# Designing a nanobody against a death-on-curing toxin

Our target is a death-on-curing family toxin from a type II toxin-antitoxin system of Negativicutes: MNYITLAMALEKHEYIIQVSGGLHGIVPDNQQHLESLLLFVQDDVYYPSFIEKLAFLTYMITKDHIFIDGNKRTAIAIGAYFMAINDYDDLIPRYMAEMENYVVWAMENRINRDDLIEKIGFIILDVEETEEFTLRIINKISDN

Our starting binder is this 112-residue nanobody: EVQLVESGGGLVQAGGSLRLSCVASGIDLGGNIMAWYRQPPGNERDWVATIRGGSTRYADSVKGRFTVSRDNAKNTLYLQMNSLEPEDTATYYCWDYNHFIWGQGTLVTVSS

In silico complex, binder last:
């Protein structure tokens, strides 16, 4: 399995800001945090599957306010790149399209990491969501 | 400004061939992971082929018929499409994974 390096992550953020605007750079002291996330995701004991590793990166980069701006879009860009370097090319369009709302809901504390793991599971396995999952998410996001 | 510009699309009969080009400006394609995607009319965007260093990968539907390549001196990505079928009708996009950027697309229409 090929992993995202700190250099790759910083490059993706810089490019997202260049394309979409916003403030460059990383929040003070958060480079070490990002380095820790990128190292920790490699641990197969805690993250035994590609699904769990992708969900971890997507969720934590969104939630942890790593960058000054563009955390949601950068999380998706890094996740898409992680898929590309691991030969998931055919599933990247679905990931990008379906994560747009999920990263917003994660930022807003409407969904948790386990919800994202399940969602990314449907994407990576290329199957439809279960009715139970869909109803659960609808209930979580329907409040205000 | 970084841009990818696709060209070489057009109308072709089934069994025919086309060569698509994607010219990059504002970036150097060397070493990047580059891909071709296509969007059939009224459908989602589908992966076609990826080039990563010296390695290439293809979707099953195009394997053996399409060849992705690049010329770093010309900063250009290519897609050679042979034995075209009506199901290959789509707008073809090149994609740079390193810069997270699409081109504007070039239309390929394959008539039966």
């Amino acid at each position: 399995m090929n992993y995202i390096t700190l250099a790759m992550a910083l490059e993706k953020h810089e490019y997202i800001i260049q394309v979409s605007g916003g403030l460059h750079g990383i929040v003070p002291d958060n480079q070490q945090h990002l380095e820790s996330l990128l190292l920790f995701v490699q641990d197969d004991v805690y993250y035994p599957s590609f699904i769990e590793k992708l969900a971890f990166l997507t969720y934590m980069i969104t939630k942890d306010h790593i960058f000054i701006d563009g955390n949601k879009r950068t999380a998706i860009a890094i996740g898409a790149y992680f898929m590309a370097i691991n030969d998931y090319d055919d599933l990247i369009p679905r990931y990008m399209a379906e994560m747009e709302n999920y990263v917003v809901w994660a930022m807003e504390n409407r969904i948790n990491r386990d919800d994202l793991i399940e969602k990314i599971g449907f994407i990576i396995l290329d199957v439809e969501e279960t009715e139970e999952f869909t109803l659960r998410i609808i209930n979580k996001i329907s409040d205000n | 400004e970084v841009q990818l510009v696709e060209s070489g699309g057009g109308l072709v009969q089934a069994g025919g061939s086309l060569r698509l080009s994607c010219v990059a400006s504002g970036i150097d394609l060397g070493g990047n992971i580059m891909a071709w995607y296509r969007q059939p009319p009224g459908n989602e965007r589908d992966w076609v082929a990826t080039i990563r260093g010296g390695s290439t990968r293809y979707a099953d539907s195009v394997k053996g018929r399409f060849t992705v390549s690049r010329d770093n001196a010309k900063n250009t990505l290519y897609l050679q499409m042979n034995s075209l079928e009506p199901e290959d009708t789509a707008t073809y996009y090149c994609w740079d994974y390193n810069h997270f950027i699409w081109g504007q697309g070039t239309l390929v229409t394959v008539s039966s």

The site combines target helices bearing K12, Y15, Y81 and M96 with an acidic stretch at D87, D89 and D90. The binder's CDR3 meets the helices, while CDR2 and the framework meet the acidic stretch. Numbering runs sequentially along each chain and follows no antibody scheme.

Every structure and outcome here is a computer prediction, with nothing measured at the bench. We compare each candidate with its parent, the best design so far.

## 1. Position 52

We begin in CDR2, with R to N at position 52. The arginine rests against target I85 and hydrogen bonds to its backbone.

The substitution makes predicted binding weaker, so we keep the parent. No reliable pose emerges, but asparagine may be too short to reach that backbone.

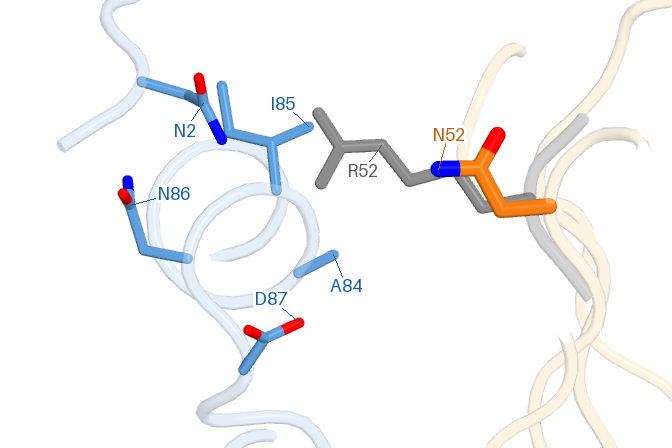
R to N at position 52, with the old side chain gray, the new one orange, and target residues including I85 and D87 blue. Here and below, any dashes link polar atoms that lie close in one sampled model; the discussion ignores those that don't recur across predictions.

## 2. Position 98

Now to CDR3, for N to D at position 98. The asparagine lies against target Y81 and hydrogen bonds to it, with a backbone hydrogen bond to target K12 as well.

Owing to this substitution, the modelled complex strengthens, and we carry it forward. Aspartate keeps those contacts and adds a salt bridge to K12, while binder F100 picks up target I76. The bridge probably outweighs repulsion from the target's nearby E11.

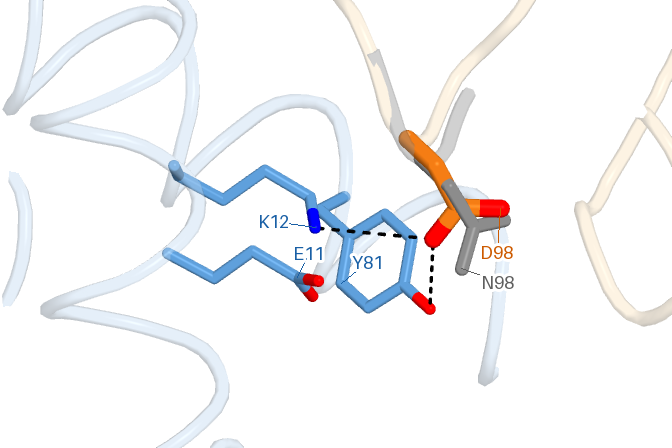
N to D at position 98, beside target E11, K12 and Y81.

## 3. Position 98

Next comes D to E at position 98, lengthening the side chain that engages target K12 and Y81.

This variant is predicted to be a far weaker binder, and aspartate stays. We have no trustworthy pose, but since the charge is unchanged, the extra methylene may put the carboxylate out of place.

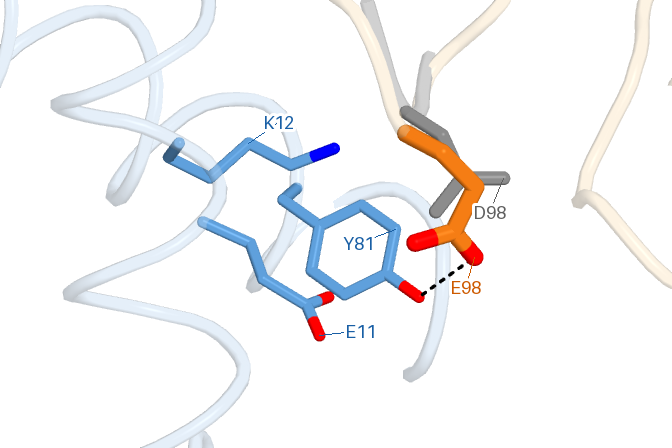
D to E at position 98, beside target E11, K12 and Y81.

## 4. Positions 52 and 57

This candidate pairs R to N at position 52 with R to V at position 57. Binder R52 holds target I85. Binder R57 forms salt bridges with target D87 and D89 and hydrogen bonds to the D87 backbone.

Together they yield a much looser predicted binder, with no dependable pose, and both are dropped. Removing two positive charges beside an acidic patch is a plausible cause, though we cannot apportion the loss.

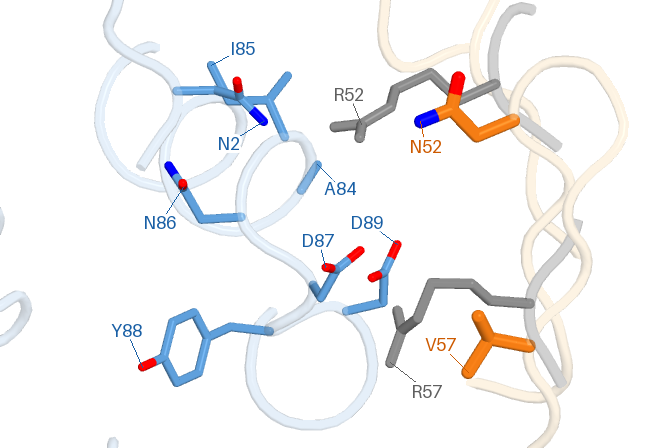
R to N at position 52 and R to V at position 57, near target I85, D87 and D89.

## 5. Position 52

Consider R to W at position 52, which offers a large aromatic ring where arginine meets target I85.

When you put it in, computed affinity falls sharply, so arginine remains. The pose is uncertain, but bulk alone seems a poor replacement for a flexible, positively charged hydrogen bond donor.

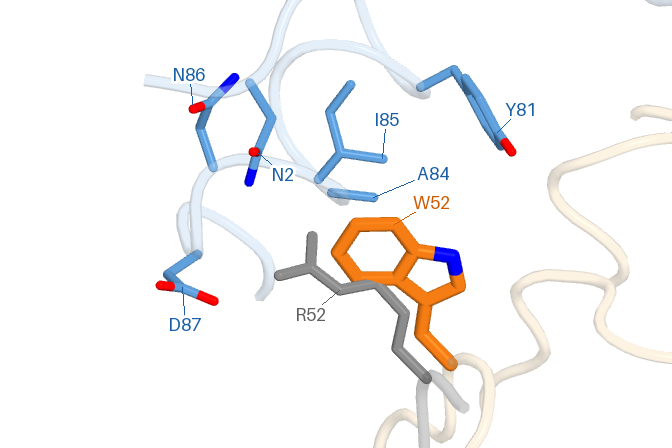
R to W at position 52, near target Y81, I85 and D87.

## 6. Position 57

Here we have R to N at position 57, placing a neutral amide where arginine pairs with target D87 and D89.

This makes predicted binding far weaker, and the parent stands. No clear pose results, though losing both salt bridges is the likely cost.

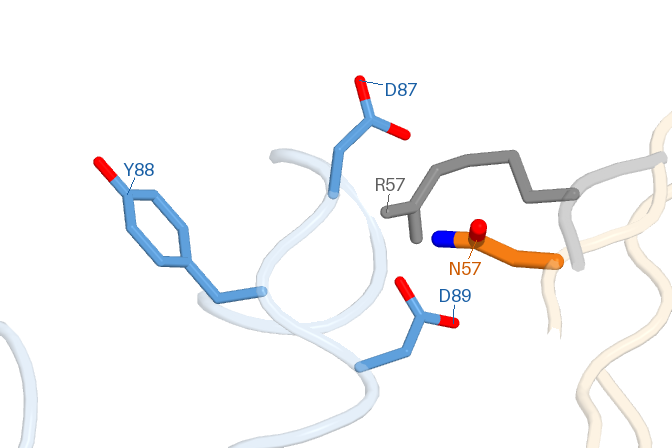
R to N at position 57, near target D87, Y88 and D89.

## 7. Position 99

Back in CDR3, take H to W at position 99. The histidine sits against target Y15 and hydrogen bonds to it.

With this substitution, the modelled complex strengthens greatly, giving us a new parent. Tryptophan gives up the hydrogen bond but spreads across target Y15, Q18 and V19, and binder F100 gains target A80. The larger ring probably buries more of this helix face.

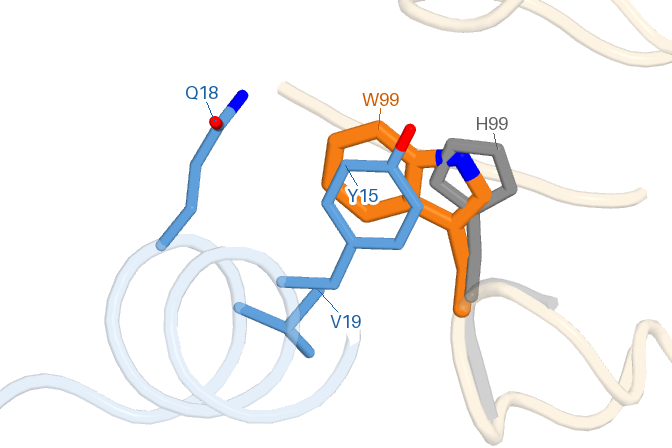
H to W at position 99, with target Y15, Q18 and V19.

## 8. Position 97

Now take Y to E at position 97. The tyrosine nestles against target Y81, A84 and I92.

The variant is expected to bind far more weakly than its parent, so we set it aside. Without a reliable pose, we can only infer that a carboxylate is costly to bury in this largely nonpolar patch.

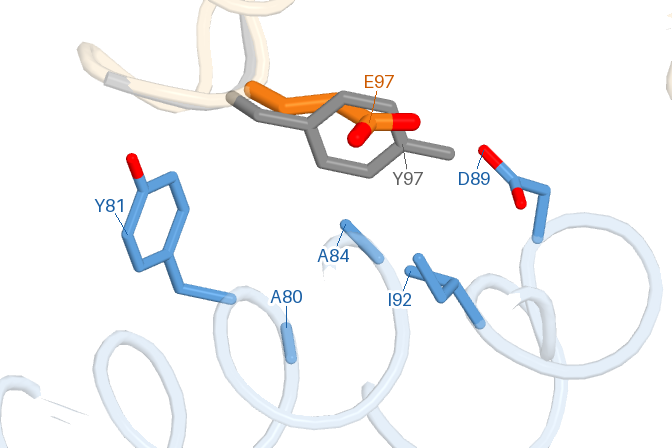
Y to E at position 97, near target Y81, A84, D89 and I92.

## 9. Position 100

Next is F to I at position 100. The phenylalanine touches target I16, I76, A77, A80 and M96.

Applied to this binder, the substitution yields a much looser predicted complex, and we keep phenylalanine. Isoleucine reaches only target I16 and A77, and binder W102 loses target M96. The smaller, branched side chain apparently underfills the pocket, hydrophobic though it is.

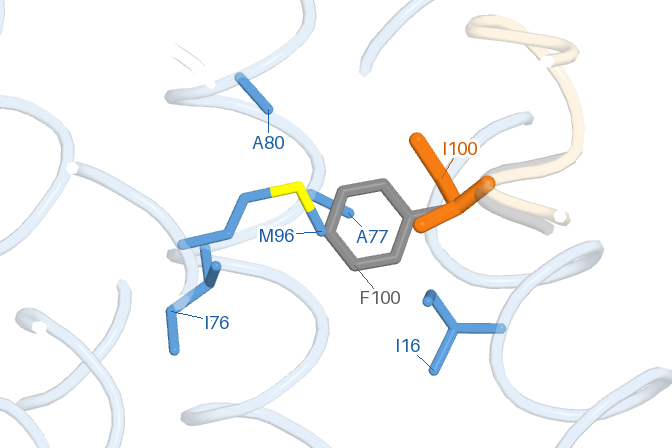
F to I at position 100, among target I16, I76, A77, A80 and M96.

## 10. Position 97

What about Y to R at position 97? This puts a positive charge where the ring meets target Y81, A84 and I92.

When you introduce it, predicted affinity drops steeply, and the parent is retained. The pose is unresolved, but with both charges faring badly, the patch seems to prefer a nonpolar partner.

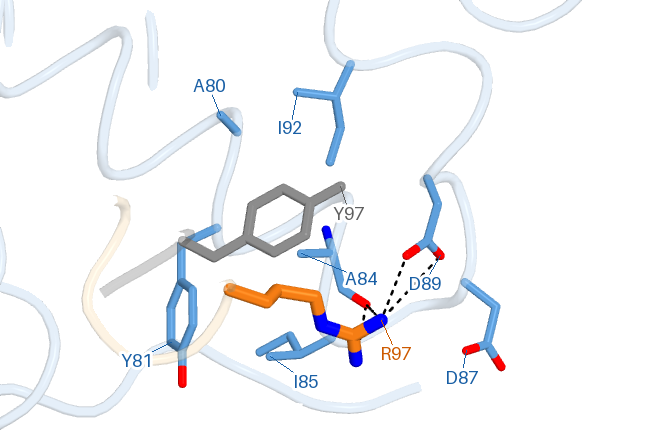
Y to R at position 97, near target Y81, A84, D89 and I92.

## 11. Position 98

We turn to D to S at position 98. In this parent, the aspartate forms a salt bridge with target K12 and lies near target E11.

The substitution makes computed binding weaker, so we leave it behind. Serine touches target Y15 but loses the bridge, which suggests that attraction to K12 is worth more than relief from E11.

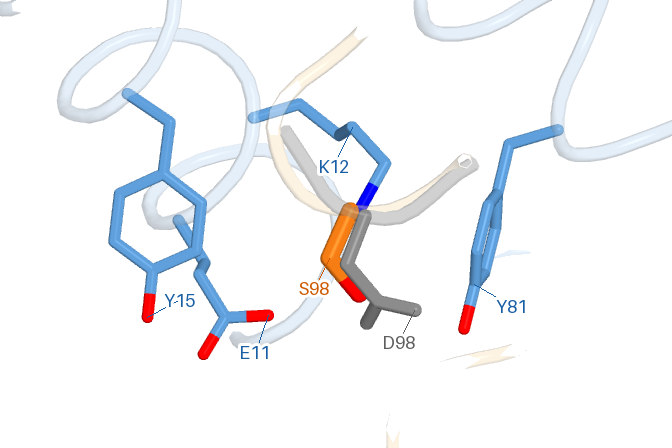
D to S at position 98, with target E11, K12, Y15 and Y81.

## 12. Positions 32 and 97

This candidate combines N to D at position 32 with Y to L at position 97. Binder N32, in CDR1, has no lasting contact with the target, while the tyrosine leans on target Y81, A84 and I92.

Owing to the pair, the predicted complex strengthens greatly, and both go forward. Binder D32 still makes no consistent contact, and L97 only grazes target K12, Y81, A84 and I92. Binder D98 regains a hydrogen bond to target Y81. Leucine may let the loop settle, but these contacts do not explain so large a gain, and neither substitution can take the credit alone.

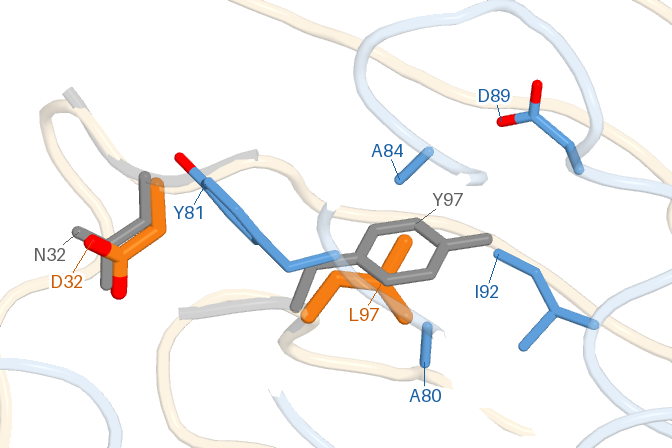
Y to L at position 97 and N to D at position 32, with target Y81, A84 and I92.

## 13. Position 52

Now R to P at position 52, where arginine still touches target I85 and bonds to its backbone.

This variant is a far weaker binder in the prediction, and we discard it. Proline makes no stable target contact, although binder R57 gains a hydrogen bond to the backbone of target A84. As with asparagine and tryptophan, arginine's combination of reach and charge is probably what is missing.

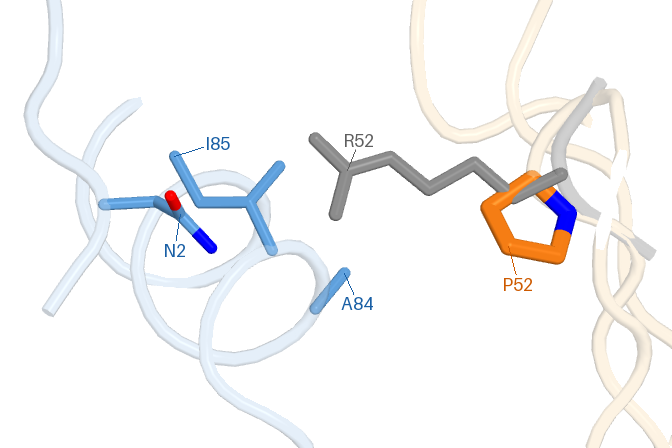
R to P at position 52, near target N2, A84 and I85.

## 14. Positions 50 and 98

Here T to I at position 50 accompanies D to K at position 98. The threonine hydrogen bonds to target D89, and the aspartate engages target K12 and Y81.

The pair yields a much looser modelled binder, so neither is kept. There is no credible pose to inspect. Isoleucine lacks the hydroxyl, and lysine could repel target K12, so either or both may be responsible.

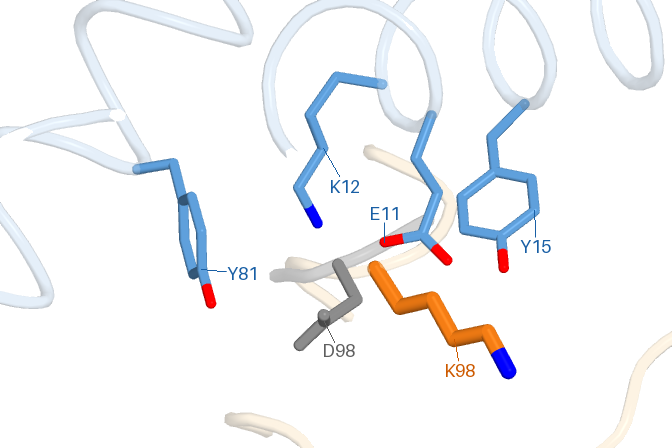
D to K at position 98, with target E11, K12, Y15 and Y81.

## 15. Positions 57 and 97

Take R to H at position 57 together with L to V at position 97. The arginine bridges target D87 and D89, while the leucine brushes target K12, Y81, A84 and I92.

When you put both in, predicted affinity falls, and the parent stays. Histidine only skims target D87, valine rests on target Y81, and binder D98 loses its hold on Y81. Binder R52 gains a salt bridge to target D87 and a hydrogen bond to the target's A84 backbone, while binder W95 meets target I92. These gains may partly offset the losses, but we cannot separate the two substitutions.

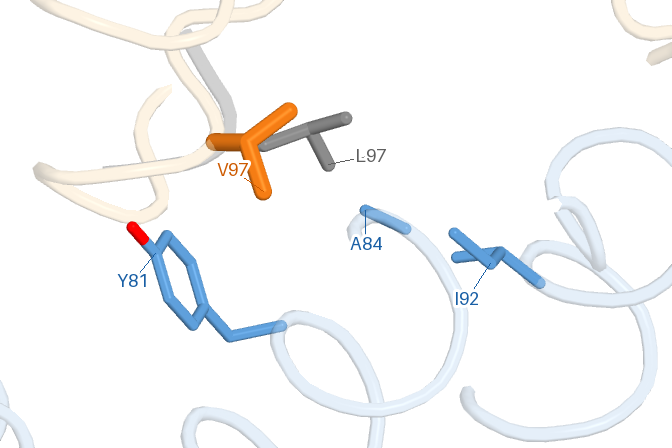
L to V at position 97, with target Y81, A84 and I92.

## What this target wants

The best design is candidate 12, predicted to bind far better than the start: EVQLVESGGGLVQAGGSLRLSCVASGIDLGGDIMAWYRQPPGNERDWVATIRGGSTRYADSVKGRFTVSRDNAKNTLYLQMNSLEPEDTATYYCWDLDWFIWGQGTLVTVSS

It carries N to D at position 32, Y to L at position 97, N to D at position 98 and H to W at position 99.

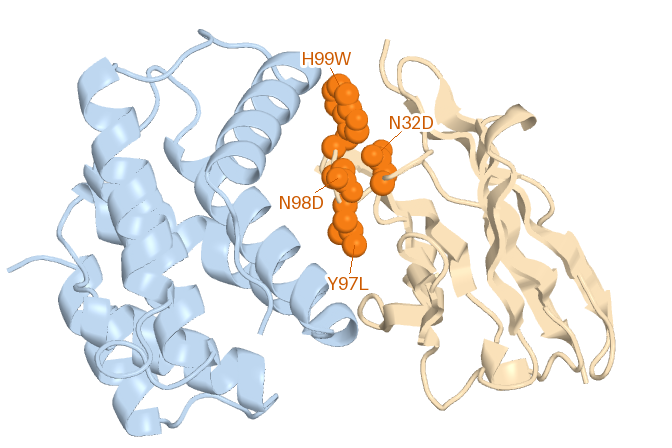
The whole final complex, with the target pale blue, the binder pale orange, and side chains that differ from the start as orange spheres.

In CDR2, the predictions favor arginines at binder positions 52 and 57, reaching the target's I85 backbone and its acidic D87 and D89. Binder Y37, W47 and T50 also meet D89, though none is tested alone.

In CDR3, they favor a short acid at 98 for target K12 and Y81, a broad aromatic at 99 across target Y15, Q18 and V19, and phenylalanine at 100 in the hydrophobic pocket. Position 97 appears to want an uncharged, hydrophobic side chain, with leucine favored in the company of binder D32.

What do the predictions tell you to avoid? Replacing either arginine, putting a charge at 97, lengthening or neutralizing the acid at 98, and trading the ring at 100 for a smaller, branched side chain.